# How a minibinder meets a histidine biosynthesis isomerase

The starting design is a minibinder of 63 residues with three helices. It rests on its target mainly through the first helix and the loop that follows, with further contacts from the other two helices. The target is 1-(5-phosphoribosyl)-5-[(5-phosphoribosylamino)methylideneamino] imidazole-4-carboxamide isomerase.

Target sequence: MIIPALDLIDGTVVRLHQGDYGKQRDYGNDPLPRLQDYAAQGAEVLHLVDLTGAKDPAKRQIPLIKTLVAGVNVPVQVGGGVRSEEDVAALLEAGVARVVVGSTAVKSQDMVKGWFERFGADALVLALDVRIDEQGNKQVAVSGWQENSGVSLEQLVETYLPVGLKHVLCTDISRDGTLAGSNVSLYEEVCARYPQVAFQSSGGIGDIDDVAALRGTGVRGVIVGRALLEGKFTVKEAIACWQNA

Starting binder sequence: GLEGKIKYIEYVMLRNLSNYPLTEKEVEQIEQIAKELAIESEGDVSDREIMAYYAKKMKEYNQ

In the binder's first helix, Tyr11 lies against target Asp7, Val14, Leu16 and Leu51. The loop, from Ser18 to Leu22, forms backbone hydrogen bonds with target Gly81, Arg83 and Ser103, while the third helix reaches target Trp145 and Gln146. Salt bridges join binder Glu10 and Glu31 to target Lys55, and binder Asp47 to target Arg226.

All structures and changes in binding described here are computed, not measured. Each variant is made from the best design so far and compared with it.

## The binder's loop and the end of its first helix

The first variant changes binder Asn19 to Lys. The asparagine sits against target Gly102 and hydrogen-bonds through its backbone to Ser103. Predicted affinity is far lower than that of the starting design. The variant cannot be placed reliably on the target, so its contacts are unknown, but a long, charged side chain may be hard to accommodate here.

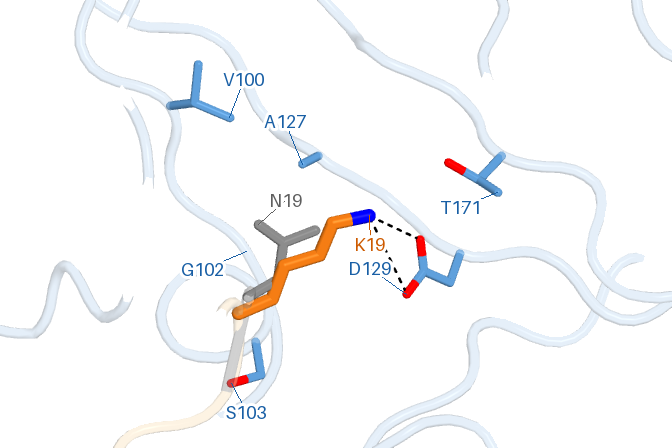
Binder Asn19 to Lys, with the old side chain in gray, the new one in orange, and target residues including Gly102, Ser103 and Ala127 in blue. The close-ups each come from a single predicted structure, whose polar contacts are dashed; the discussion ignores those that don't recur across predictions.

Binder Leu22, whose backbone hydrogen-bonds to target Arg83, is next changed to His. Computed affinity turns out lower. The backbone bond survives, and binder Lys5 and Tyr8 even gain contact with target Tyr21, so the contacts do not explain the loss.

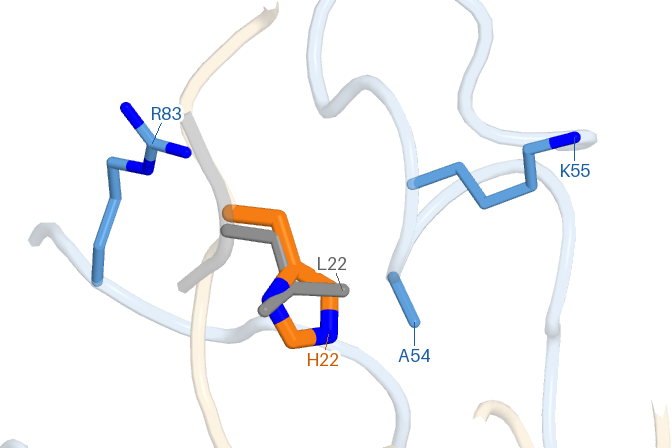
Binder Leu22 to His, beside target Ala54, Lys55 and Arg83.

The mutation of binder Leu17 to Phe enlarges a side chain that rests on target Gly144. The modelled interaction suffers. The ring still touches Gly144, and the contacts with target Tyr21 appear again, but target Trp145 loses its hydrogen bond with the backbone of binder Asn16 and its packing with binder Met51. The extra bulk may disturb the fit around the tryptophan.

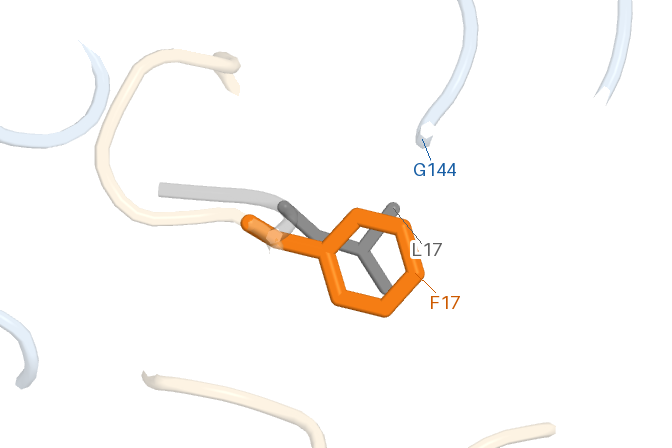
Binder Leu17 to Phe, beside target Gly144.

Changing binder Leu17 to Thr puts a smaller, more polar residue against the same glycine. This variant is predicted to bind less favorably than the starting design. Thr17 keeps the contact and binder Tyr8 reaches target Tyr21, but the Asn16 bond to target Trp145 is lost again, and binder Met58 leaves target Gln146. Leucine's size and shape seem to help seat the surrounding interface.

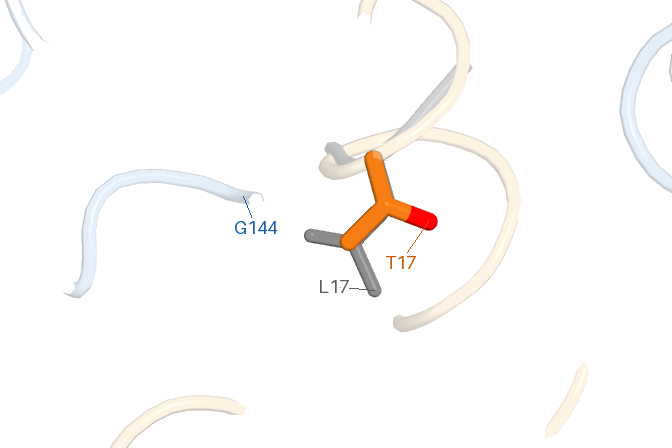
Binder Leu17 to Thr, beside target Gly144.

Binder Arg15 lies against target Asp7, close to the like charge of target Arg226. With Arg15 changed to Asn, predicted affinity is lower. Asn15 hydrogen-bonds to Asp7 and removes the like-charge pairing, yet binder Asn16 loses its bond to target Trp145. Any relief from repulsion is apparently outweighed, perhaps because arginine also offered packing and a positive charge to the aspartate.

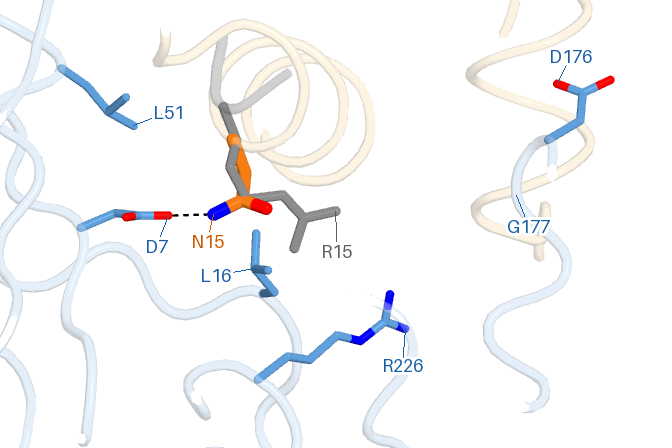
Binder Arg15 to Asn, with target residues including Asp7 and Arg226.

The next variant pairs binder Asn19 to Ala with Pro21 to Ile. The asparagine contacts target Gly102 and Ser103, and the proline leans on target Arg83. Computed affinity turns out about the same, so neither mutation is kept. Ala19 retains a backbone bond to Ser103, while Ile21 touches target Gly81 and Arg83 and makes its own backbone bond to Ser103. Some packing is gained elsewhere, but hydrogen bonds from binder Tyr11 to target Asp7 and from binder Ser18 to Gly81 disappear. The gains and losses may cancel.

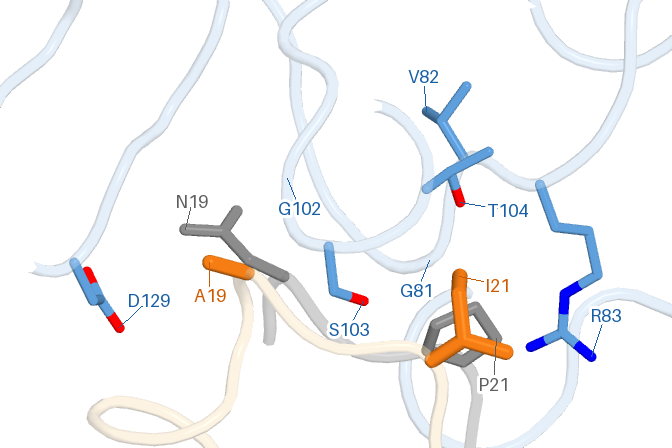
Binder Asn19 to Ala and Pro21 to Ile, with target residues including Gly81, Arg83, Gly102 and Ser103.

## Along the first and third helices

Still in the starting design, binder Tyr54 is changed to Glu. The tyrosine only grazes target Gly144 and Gln146. The predicted interaction suffers badly, and no dependable bound arrangement emerges. Such light contacts do not explain so large a loss. The ring might support the binder's own fold, or a negative charge might be unwelcome here.

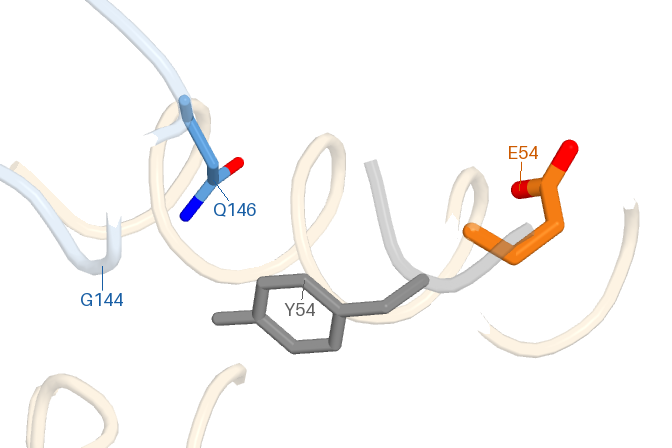
Binder Tyr54 to Glu, laid onto the earlier design's pose beside target Gly144 and Gln146.

Binder Ser18 to Ala is then combined with Ala55 to Leu. Ser18 shares a backbone hydrogen bond with target Gly81, whereas Ala55 has no lasting contact with the target. This variant is predicted to bind more favorably, and it becomes the best design so far. Ala18 keeps the backbone bond, and Leu55 reaches target Trp145 and Gln146. Binder Leu17 now also touches Trp145, and binder Tyr8 meets target Tyr21. Better nonpolar cover for the tryptophan is a plausible reason, although the two mutations' effects cannot be separated.

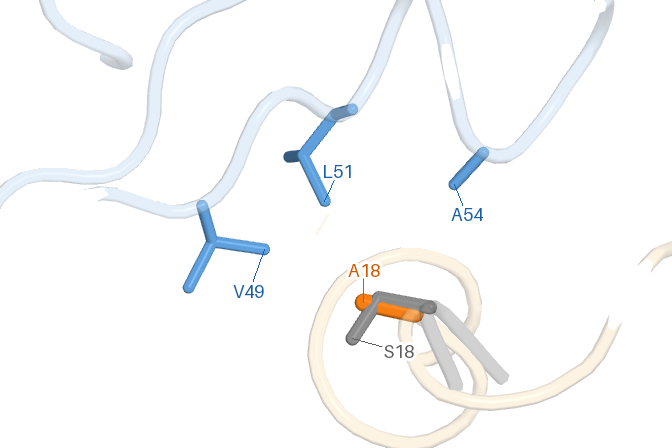
Binder Ser18 to Ala, near target Val49, Leu51 and Ala54.

With both mutations carried forward, binder Leu17, now against target Gly144 and Trp145, is changed to Ser. Predicted affinity is far lower. Serine scarcely reaches Gly144 and no longer contacts Trp145, and binder Tyr54 loses a hydrogen bond that it makes to the Gly144 backbone in the best design so far. Together with the Phe and Thr variants, this suggests that the site suits a nonpolar side chain of about leucine's size.

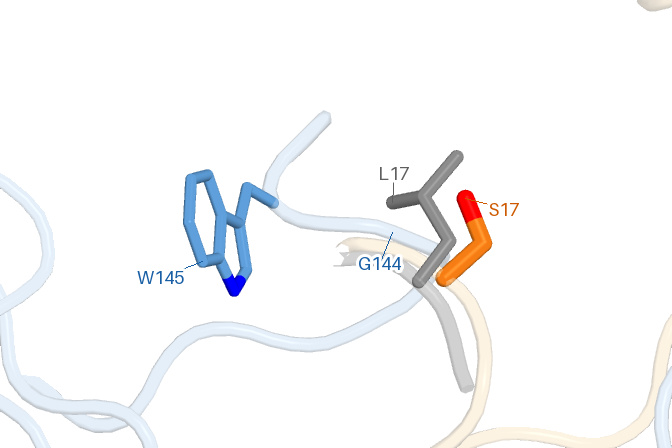
Binder Leu17 to Ser, beside target Gly144 and Trp145.

Changing binder Tyr11 to Ile replaces a residue that hydrogen-bonds to target Asp7 and also contacts Val14, Leu16 and Leu51. Computed affinity turns out essentially unchanged, and tyrosine stays. Ile11 touches only target Leu16, so the tyrosine's broader contacts probably contribute less than their extent suggests.

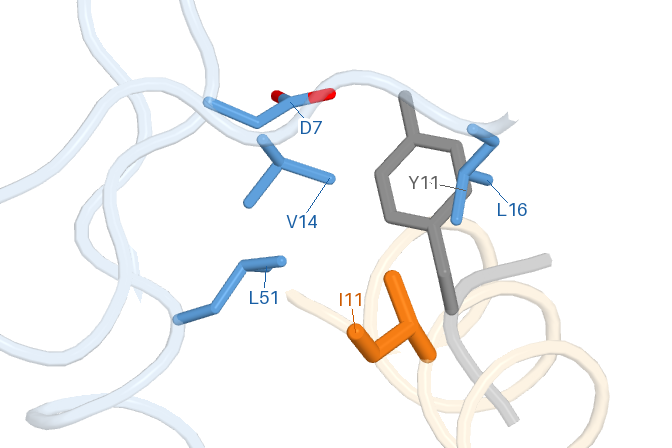
Binder Tyr11 to Ile, among target Asp7, Val14, Leu16 and Leu51.

Binder Met58, which lies against target Gln146, is changed to Glu. The modelled interaction suffers severely, leaving no trustworthy placement from which to read contacts. As at binder position 54, a carboxylate replaces a largely nonpolar side chain near Gln146. Partly burying a charge costs it favorable interactions with water, which could account for both results.

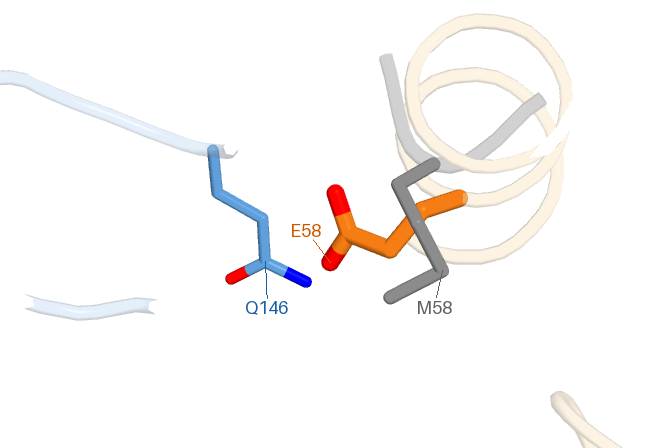
Binder Met58 to Glu, beside target Gln146.

## The loop's surroundings and the start of the third helix

The next mutation is binder Asn19 to Phe. In the best design so far, the asparagine touches target Ala127 and shares a backbone hydrogen bond with Ser103. The variant's modelled binding is more favorable, and Phe19 is carried forward. The backbone bond remains, while the ring fits against target Val49, Gly79, Val100 and Ala127. These strand residues appear to form a nonpolar pocket that asparagine and alanine leave unfilled and that would poorly suit lysine's charge.

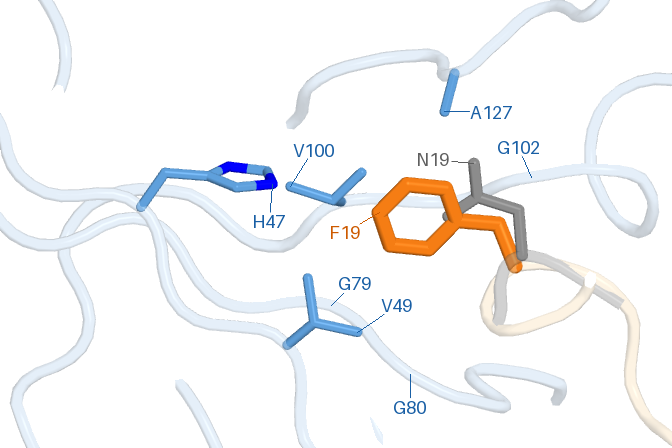
Binder Asn19 to Phe, with target residues including Val49, Gly79, Val100 and Ala127.

Binder Tyr20 to Trp comes together with Val27 to Ile. Tyr20 hydrogen-bonds to target Asp129 and nestles among Ser103, Val142, Gly144 and Trp145, while Val27 touches target Lys55. Predicted affinity is far lower. Trp20 keeps the Asp129 bond and reaches target Ala141 but loses Trp145, which also loses its hydrogen bond with binder Asn16. Ile27 still touches Lys55. The larger ring is the likelier cause, though neither mutation is tested alone.

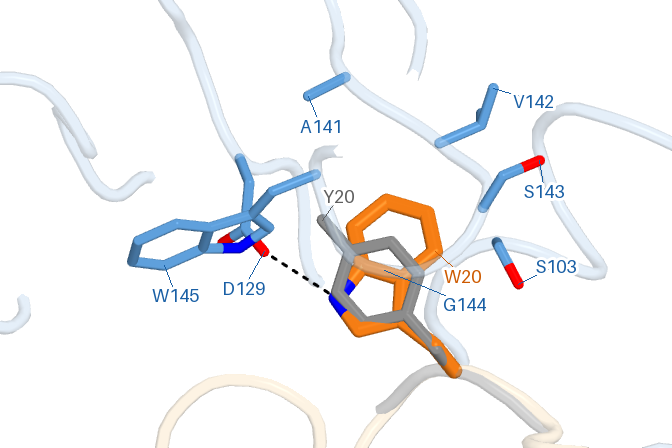
Binder Tyr20 to Trp, with target residues including Asp129, Ala141, Val142 and Trp145.

Binder Asp47, the salt-bridge partner of target Arg226, is changed to Tyr. Computed affinity turns out much lower, and the variant's position on the target is uncertain. A neutral, bulky ring cannot reproduce the charge pairing, which may anchor this end of the helix and offset the nearby positive charge of binder Arg15.

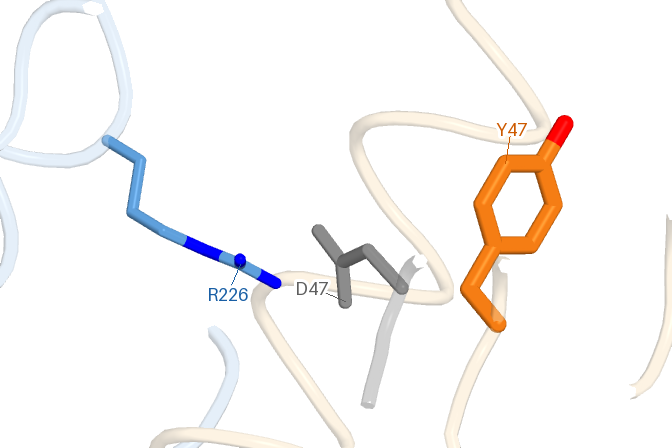
Binder Asp47 to Tyr, laid onto the earlier design's pose beside target Arg226.

Back in the loop, binder Pro21, resting on target Arg83, is changed to Asn. The predicted interaction benefits, making this the best design so far. Asn21 keeps the Arg83 contact and hydrogen-bonds to target Thr104 and, through its backbone, to Ser103. Meanwhile, binder Tyr11 trades target Asp7 and Leu51 for Ile9. Unlike proline, asparagine has a backbone NH to donate. However, Ile21 also bonded to Ser103 with no net gain when paired with Ala19, so the polar side chain's bond to Thr104 may make the difference.

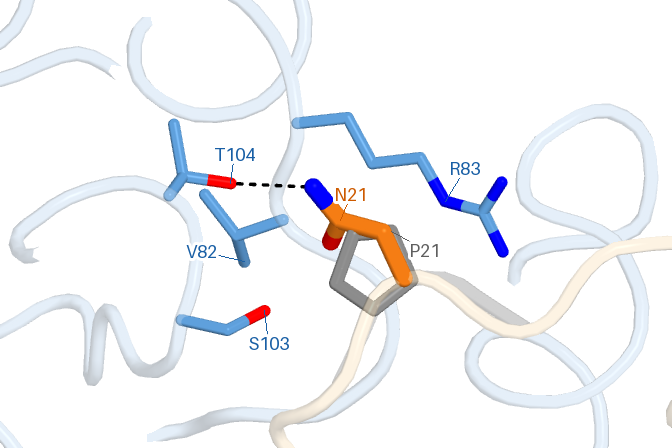
Binder Pro21 to Asn, beside target Val82, Arg83, Ser103 and Thr104.

Binder Phe19 to Tyr is combined with Arg48 to Glu. Phe19 occupies the pocket formed by target Val49, Gly79, Gly80, Val100 and Ala127, while Arg48 only brushes target Arg175 and Thr178. The variant is predicted to bind about as favorably as the best design so far, and it is not kept. Tyr19 retains most of the packing and adds a hydrogen bond to target His47, while Glu48 makes only glancing contact. The new bond may just repay the cost of burying a hydroxyl, or the two mutations may offset each other.

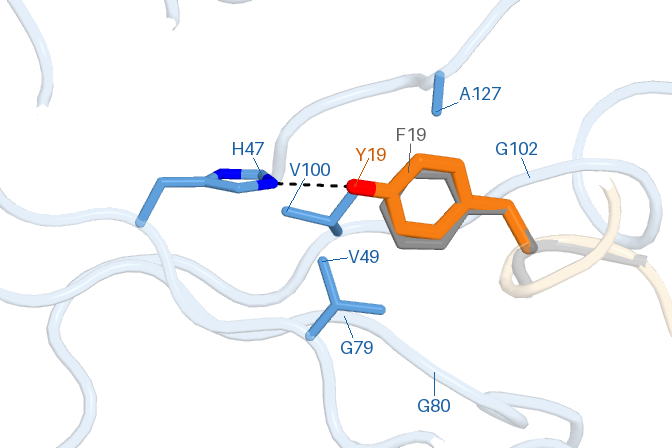
Binder Phe19 to Tyr, with target residues including His47, Val49, Val100 and Ala127.

## The interface as a whole

The best design overall carries Ser18 to Ala, Asn19 to Phe, Pro21 to Asn and Ala55 to Leu. It is predicted to bind far better than the starting design, and its interface is modelled with confidence.

Final binder sequence: GLEGKIKYIEYVMLRNLAFYNLTEKEVEQIEQIAKELAIESEGDVSDREIMAYYLKKMKEYNQ

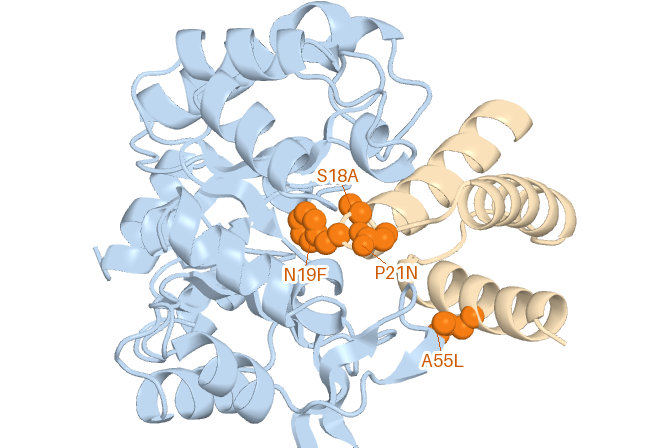
The whole final complex, with the target in pale blue, the binder in pale orange, and side chains that differ from the start as orange spheres.

The predictions favor a binder loop whose backbone hydrogen-bonds to target Gly81, Arg83 and Ser103. Within it, they favor phenylalanine at position 19 to fill the nonpolar pocket, with tyrosine apparently tolerated, and asparagine at 21 to reach target Thr104. They also support keeping leucine at 22 and, less certainly, tyrosine at 20.

Around target Gly144, Trp145 and Gln146, the favored binder surface is largely nonpolar: leucine at 17, tyrosine at 54, methionine at 58, and leucine at 55, whose benefit is seen only together with alanine at 18. Charge appears useful where it has a partner, as with binder Asp47 opposite target Arg226 and binder Arg15 beside target Asp7. Binder position 11 is more forgiving, accepting isoleucine as well as tyrosine.

The predictions disfavor lysine at binder position 19, glutamate at 54 or 58, a bulky aromatic or small polar residue at 17, and tyrosine in place of the salt-bridging Asp47. They also caution against loosening the fit around target Trp145, a feature shared by several variants with weaker predicted binding.